Biochemist: The target is a TatD DNase family protein from Oceanospirillaceae: MAGLQIIDSHCHLDFPVFDAIRQQVVQSAQSAGVRHIVIPAVTYQGFQRVIDTASLYPHVSFALGLHPCFMQEHQLSDLERLAEYIESQPVCAVGEIGLDFYLDGYDSVAQISLLKAQLKIAKEYQLPVLLHVRKAHDIMLKTLREISFEQGGIVHAFSGSAAQAARYIQMGFKLGFGGVVTYPRANKIRHLAKTLPLDSIVLETDSPDMPLYGRQGEPNQPVFVVDVLKEVAGLRPETIEAIAAITTANATRLLKLDGA

The starting nanobody, numbered sequentially along its chain, is: QVQLQESGGGLVQAGGSLRVSCAASGRSDGPLLTAWFRQAPGKEREFLAAMPSLIRIQYGDSVRGRFTISRDYAKNSVDLQLDGLRPEDTAVYYCAAGDPDAESRDPEEYDYWGQGTQVTVSS

A model of the two together, with the target as the first chain:
């Protein structure tokens, strides 16, 4: 794997499980060819921790946003705070934002309202978005269209249909694939990873969550995006080097991770 | 196959706290959702909490605000912190594991179950 350059486009490197081992986690990833890591925030209360964590490393970027699974922790004033941080900090995207209709007792009206507010902020500041979407792809696509959102982004851990994927791609989105592709029984996700246009794919781990097949007893880490790459390469006709280069270019261009 | 073992039950006075743990061993061919249920004598199993992911946590209505689910990677366990215990919390506490995309509140959706750990709350 020497010489490969890979991006982990979705990693909660700031989470406390990494506190005692974060330097080693980052060094292991870097040594294996992970050239960039993207940290999405989940709540306003976590924004400064995300920023502080990213500032420790030159190859770590961050997104800020209010996550749909944390509705009870969000306040209306958090949207103003988000805008203030975007103006003063090198935010690469607005995220993690979106819709989760898998949650028991979810409030779809409140989630859609929060999503729309953050999409408008992203549009105003010309930033892409990092999307969390569970059981809500059609409503997400409708919302993006209604706002005329043109800034693109990443649909993290994509689990929709091929038709929904095509619509996201037409709107300038990349589709994220992580450790789930390594599970033999994940037939839908593996088929999507095999058949979607390669220039629409980005790689991720969602660390420390979503452990890869065979690693269920340990926290996931960004270094394991290399194993996601290997699994995707085993499903596709392109070489592993081509997949690494193209998925890295997809994330780099979308999120403007290199100043080259 | 996955095997689950609960620990941490016991006798505690009302208002007290306990921490129950669900240790997992073995391997699964797919990702697993871990959840906690309880069953008092003569009652149906009651959903307490599920942890589909570290970010996505679900609680039963009767325990929201009192119980906290968490993952301990060092022990490879999913733990449930039981605070503000009441005599009606007396039950056998079970952990379960199943398909992360299934209905988390339905015990029929879970493929693996532990043996249970008794929690008894005295008044």
């Amino acid at each position: 794997m020497a010489g490969l350059q890979i991006i982990d486009s979705h990693c909660h490197l700031d989470f406390p499980v990494f506190d005692a081992i974060r330097q080693q986690v980052v060094q292991s990833a870097q040594s294996a060819g992970v050239r960039h890591i993207v940290i999405p925030a989940v709540t306003y209360q976590g924004f400064q921790r995300v920023i502080d964590t990213a500032s420790l490393y030159p190859h770590v970027s961050f997104a800020l946003g209010l996550h749909p699974c944390f509705m009870q922790e969000h306040q209306l004033s958090d949207l103003e705070r988000l805008a203030e941080y975007i103006e003063s900090q090198p935010v690469c995207a607005v995220g993690e934002i979106g819709l989760d209709f898998y949650l028991d007792g979810y409030d779809s009206v409140a989630q859609i309202s929060l999503l729309k507010a953050q999409l408008k902020i992203a549009k105003e500041y010309q930033l892409p978005v990092l999307l969390h979407v569970r059981k809500a792809h059609d409503i997400m696509l409708k919302t993006l269209r209604e706002i005329s959102f043109e800034q693109g982004g990443i649909v993290h851990a994509f689990s929709g249909s091929a038709a929904q994927a095509a619509r996201y791609i037409q709107m300038g989105f990349k589709l994220g694939f992580g450790g789930v592709v390594t599970y033999p029984r994940a037939n839908k996700i593996r088929h999507l990873a095999k058949t979607l246009p390669l220039d629409s794919i980005v790689l991720e781990t969602d660390s420390p969550d979503m452990p890869l097949y065979g690693r269920q007893g340990e926290p996931n880490q960004p270094v394991f995006v290399v194993d996601v790459l290997k699994e995707v390469a085993g499903l596709r006709p392109e070489t592993i080097e081509a997949i690494a280069a193209i998925t890295t270019a997809n994330a780099t261009r979308l999120l403007k991770l290199d100043g080259a | 196959q996955v095997q689950l073992q609960e620990s941490g039950g016991g006798l505690v006075q009302a208002g007290g706290s306990l921490r129950v743990s669900c240790a997992a061993s073995g391997r699964s061919d797919g990702p697993l959702l871990t959840a906690w249920f309880r069953q008092a004598p003569g009652k149906e199993r009651e959903f307490l909490a599920a942890m589909p992911s570290l970010i996505r946590i679900q609680y039963g209505d009767s325990v929201r605000g009192r119980f906290t689910i968490s993952r301990d990677y060092a022990k490879n366990s999913v733990d449930l912190q039981l605070d503000g215990l009441r005599p009606e919390d007396t039950a056998v506490y079970y952990c379960a594991a199943g398909d992360p995309d299934a209905e988390s509140r339905d015990p029929e959706e879970y493929d693996y179950w532990g043996q249970g750990t008794q929690v008894t709350v005295s008044s």

Structural biologist: All structures and effects on binding here are model predictions, with no experiment behind them.

Biochemist: What happens when the binder's CDR1 takes aspartate 29 to methionine?

Structural biologist: The candidate ranks worse than the start, which remains the incumbent. Neither settles into a reliable pose, so contacts cannot explain the difference.

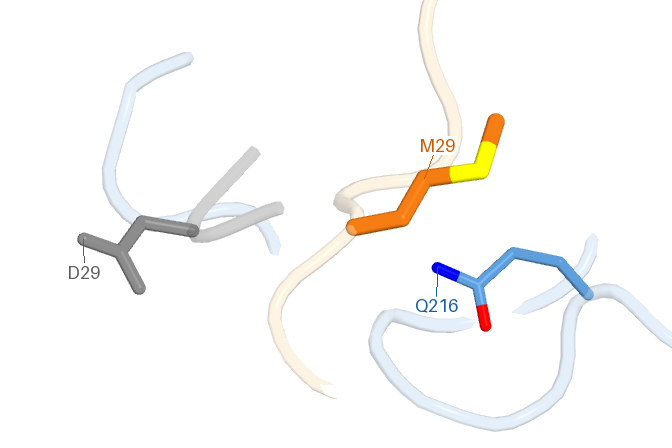
Aspartate 29 to methionine near target Gln216, with the old binder laid onto the new pose, the old side chain gray, the new one orange and target residues blue. Here and below, any dashes link polar atoms that lie close in one sampled model; the text follows the consensus of the predictions, so the two can differ.

Biochemist: What about arginine 27 to valine in CDR1 with isoleucine 55 to asparagine in CDR2?

Structural biologist: Computed binding goes down, and the pair is dropped. One substitution removes a charge and the other makes a hydrophobic position polar, but with the placement still uncertain, I cannot blame either.

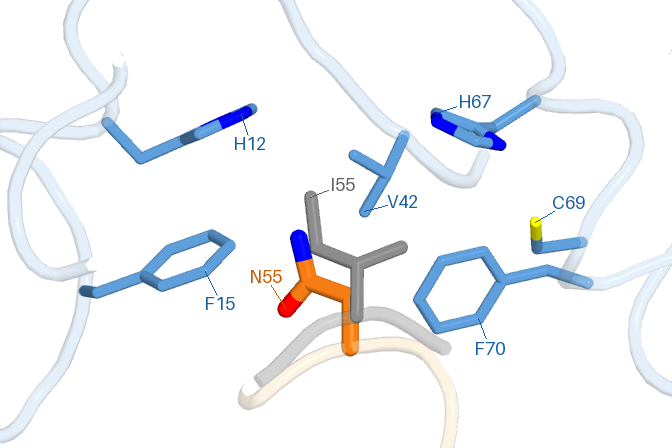
Isoleucine 55 to asparagine, with target His12, Phe15, His67 and Phe70.

Biochemist: And arginine 56 to lysine, in CDR2?

Structural biologist: It ranks worse, so the start stays. Lysine keeps the positive charge, and there is again no trustworthy pose to interpret.

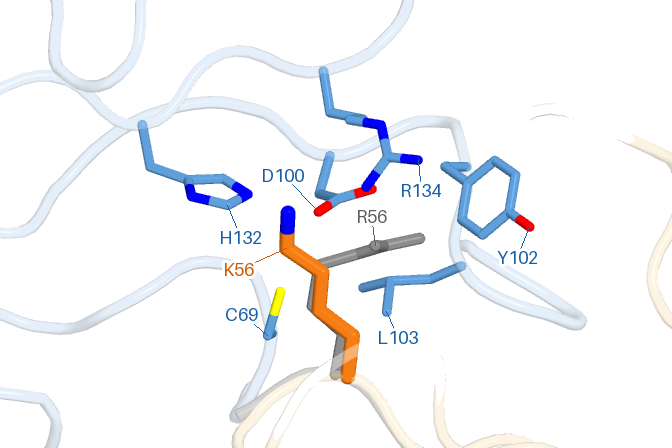
Arginine 56 to lysine, with target Asp100, His132 and Arg134.

Biochemist: How does serine 104 to valine, in CDR3, fare?

Structural biologist: The modelled interface improves, and this candidate becomes the incumbent. A pose now emerges, with Val104 resting against the target's Tyr102. A branched hydrocarbon probably suits that aromatic ring better than serine's small polar side chain does.

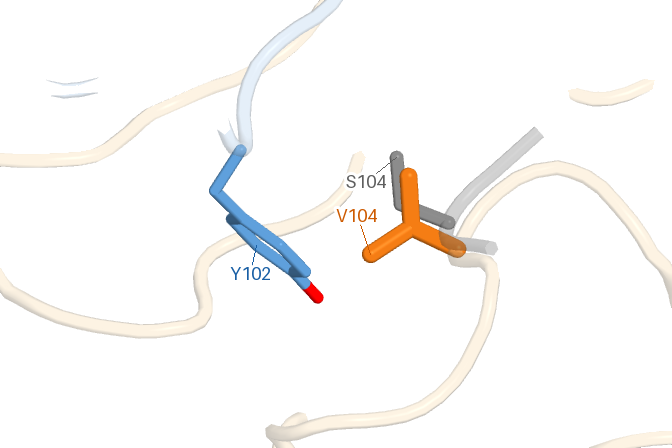
Serine 104 to valine, with target Tyr102.

Biochemist: Suppose CDR2 takes arginine 56 to glutamate and glutamine 58 to tyrosine.

Structural biologist: Computed binding goes up sharply, and both are carried forward. The binder's Arg56 touches target Cys69 but sits close to the like-charged Arg134. Glu56 instead forms a salt bridge with Arg134 and lies against His132, though it comes near the target's acidic Asp100.

At binder position 58, glutamine touches target Leu103 and Asp104 and hydrogen bonds to the latter's backbone. Tyrosine hydrogen bonds to Asp100 and packs against Asp100, Tyr102 and Leu103. Turning repulsion into attraction and adding a ring with a hydroxyl both plausibly help, but this candidate cannot divide the credit.

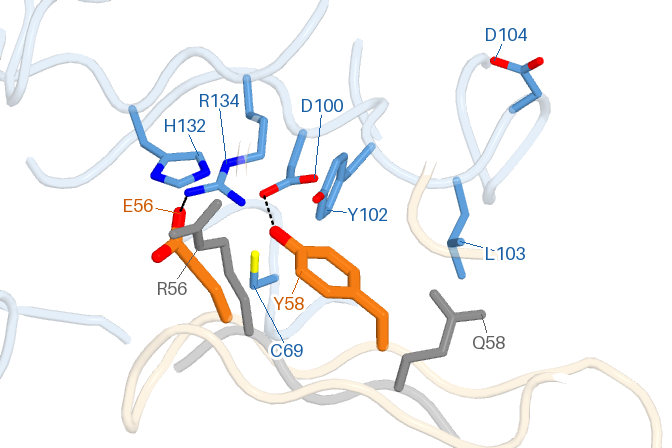
Arginine 56 to glutamate and glutamine 58 to tyrosine, with target Asp100, Tyr102, Leu103, His132 and Arg134.

Biochemist: What comes of proline 31 to alanine in CDR1 with tyrosine 58 to glutamine?

Structural biologist: This ranks far worse, and the incumbent holds. The binder's Pro31 nestles against target Val180 and Tyr183, whereas alanine reaches only Tyr183. Gln58 hydrogen bonds to the backbone of target Tyr102 and Asp104 but gives up Asp100. Either loss could be responsible.

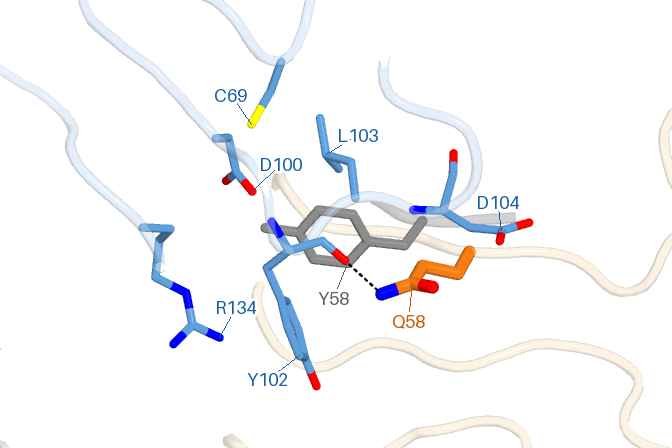
Tyrosine 58 to glutamine, with target Asp100, Tyr102, Leu103 and Asp104.

Biochemist: And proline 31 to alanine and tyrosine 58 to glutamine, combined with leucine 54 to glutamate in CDR2?

Structural biologist: Again the modelled interface deteriorates greatly against the incumbent. The contacts with target Val180 and Asp100 are lost as before. The binder's Leu54 packs against target Phe15 and Asp209; glutamate keeps the backbone hydrogen bond to Asp209 but leaves Phe15 and puts acid beside acid. That looks unfavorable, though the other substitutions already do badly without it.

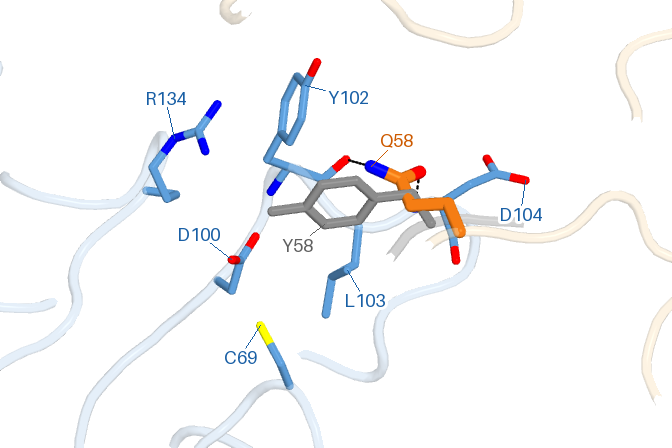
Tyrosine 58 to glutamine in the triple substitution, with target Asp100, Tyr102, Leu103 and Asp104.

Biochemist: Take arginine 27 to tyrosine, tyrosine 58 to arginine and, in CDR3, aspartate 101 to glutamate.

Structural biologist: Computed binding falls a long way, so none is kept. The binder's Arg27 hydrogen bonds to target Tyr213 and leans on it, while tyrosine moves to Gly214 and Gln216. Arg58 touches the target's Tyr102, Leu103 and Asp104 but loses the bond to Asp100. The binder's Glu101 gains salt bridges with target Arg134 and Lys135, so new charge pairs do not guarantee a better ranking.

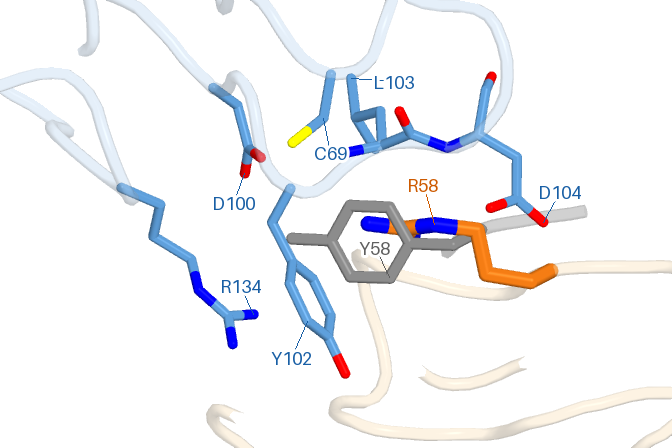
Tyrosine 58 to arginine, with target Asp100, Tyr102, Leu103 and Asp104.

Biochemist: What does proline 31 to valine do alone?

Structural biologist: It ranks far worse and is discarded. Valine leaves target Val180 and Tyr183, only grazing Gln216, and the whole pose shifts. The binder's Arg27, Ser28 and Asp29 lose contacts with target Tyr213, Gln216 and Arg185, respectively. Since valine is also hydrophobic, I infer that proline's ring shape or backbone constraint helps hold CDR1 in place.

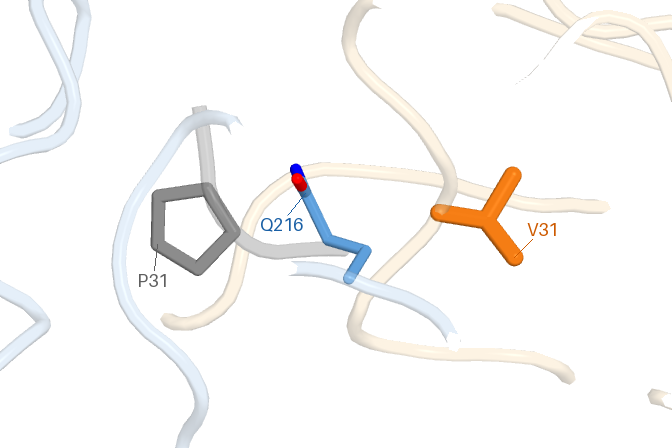
Proline 31 to valine near target Gln216, with the old binder laid onto the new pose.

Biochemist: How about serine 28 to leucine in CDR1, with leucine 54 to valine and tyrosine 58 to phenylalanine?

Structural biologist: The modelled interface deteriorates substantially, leaving the incumbent in place. Binder position 28 loses its backbone hydrogen bond to target Gln216, and the shorter Val54 no longer reaches target Phe15. Phe58 still lies against the target's Tyr102 and Leu103 but has no hydroxyl to offer Asp100. That fits a role for the hydroxyl without isolating it.

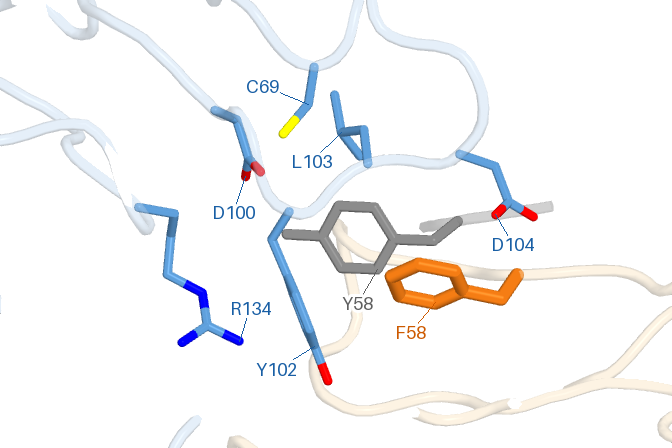
Tyrosine 58 to phenylalanine, with target Asp100, Tyr102, Leu103 and Asp104.

Biochemist: What about threonine 34 to asparagine, proline 52 to leucine and proline 100 to methionine, one in each CDR?

Structural biologist: This candidate ranks better and takes over as incumbent. The binder's Pro52 only brushes target Arg134, whereas leucine packs against both Arg134 and Tyr102. Met100 keeps the backbone hydrogen bond to target Tyr102 and adds contact with Val180. Position 34 makes no consistent contact either way. The longer hydrophobic side chains probably fill space better, though no substitution is tested alone.

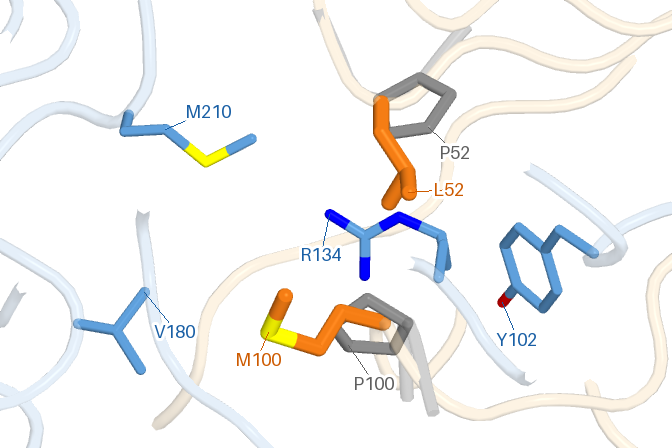
Proline 100 to methionine and proline 52 to leucine, with target Tyr102, Arg134 and Val180.

Biochemist: And serine 28 to glutamate with leucine 33 to glutamate, both in CDR1?

Structural biologist: Computed binding drops steeply, and both are rejected. Glu28 still hydrogen bonds to target Gln216, but the backbone bond is gone. The binder's Leu33 rests on target Tyr102, while Glu33 finds no stable partner. Replacing hydrophobic cover on that ring with a charge is a plausible cost.

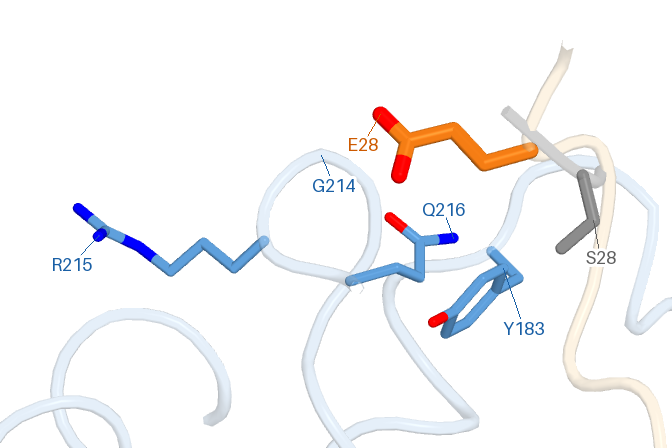
Serine 28 to glutamate, with target Tyr183, Gly214, Arg215 and Gln216.

Biochemist: How do aspartate 29 to glutamine and, in CDR2, serine 53 to isoleucine compare?

Structural biologist: They rank far worse than the incumbent, which stays. The immediate contacts do not explain it: Gln29 still touches target Arg185, and Ile53 keeps target Asp209 while adding Met210. However, the binder's Leu52 loses target Tyr102 and Arg134, and its Ile55 loses His12. Extra bulk at 53 may displace its neighbors, and losing the acid near Arg185 may also matter.

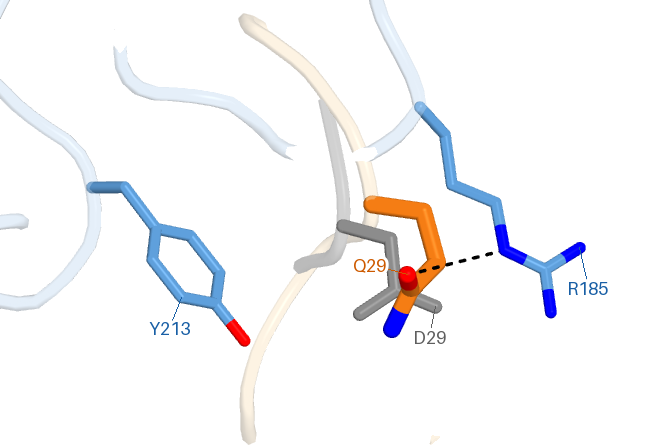
Aspartate 29 to glutamine, with target Arg185 and Tyr213.

Biochemist: What happens with glutamate 56 to arginine and valine 104 to serine?

Structural biologist: The modelled interface deteriorates severely, so neither is kept. Arg56 still touches target His132, but the salt bridge with Arg134 gives way to like charges close together. Ser104 keeps target Leu103 and loses Tyr102. Both reversals agree with the earlier gains, though their shares cannot be separated.

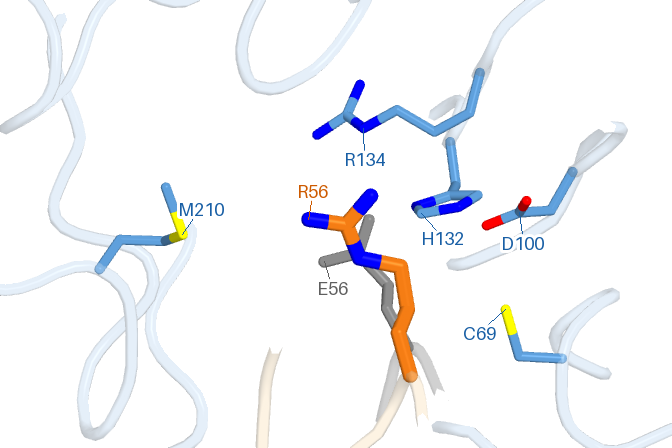
Glutamate 56 to arginine, with target Asp100, His132 and Arg134.

Biochemist: Which design is best overall?

Structural biologist: The one carrying Asn34, Leu52, Glu56, Tyr58, Met100 and Val104. It ranks far better than the start, and its predicted interface is confident: QVQLQESGGGLVQAGGSLRVSCAASGRSDGPLLNAWFRQAPGKEREFLAAMLSLIEIYYGDSVRGRFTISRDYAKNSVDLQLDGLRPEDTAVYYCAAGDMDAEVRDPEEYDYWGQGTQVTVSS

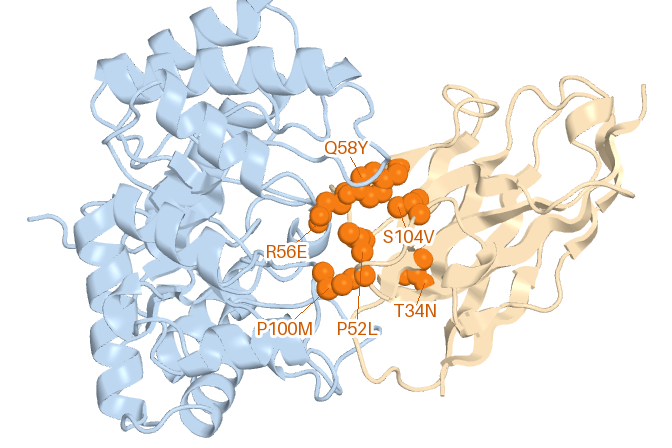
The final complex, with the target pale blue, the binder pale orange and side chains that differ from the start as orange spheres.

Biochemist: What does this target want from a binder?

Structural biologist: The predictions favor hydrophobic side chains around target Tyr102, supplied by the binder's Leu33, Leu52 and Val104, and a tyrosine at 58 that also hydrogen bonds to target Asp100. They favor an acid at binder position 56 facing target Arg134, despite the nearby Asp100 and Asp206.

The binder's Leu54 and Ile55 cover target Phe15, while its Pro31 and Met100 meet Val180. At the edge, binder Arg27 and Ser28 engage target Tyr213 and Gln216. The framework contributes untested contacts, from Arg64 to target Tyr106 and from Tyr73 to target Asp209.

The predictions argue against a positive charge at 56 and against replacing Pro31. More tentatively, since these substitutions come in groups, they disfavor acids at 33 or 54, larger side chains at 28 or 53, and giving up the tyrosine at 58.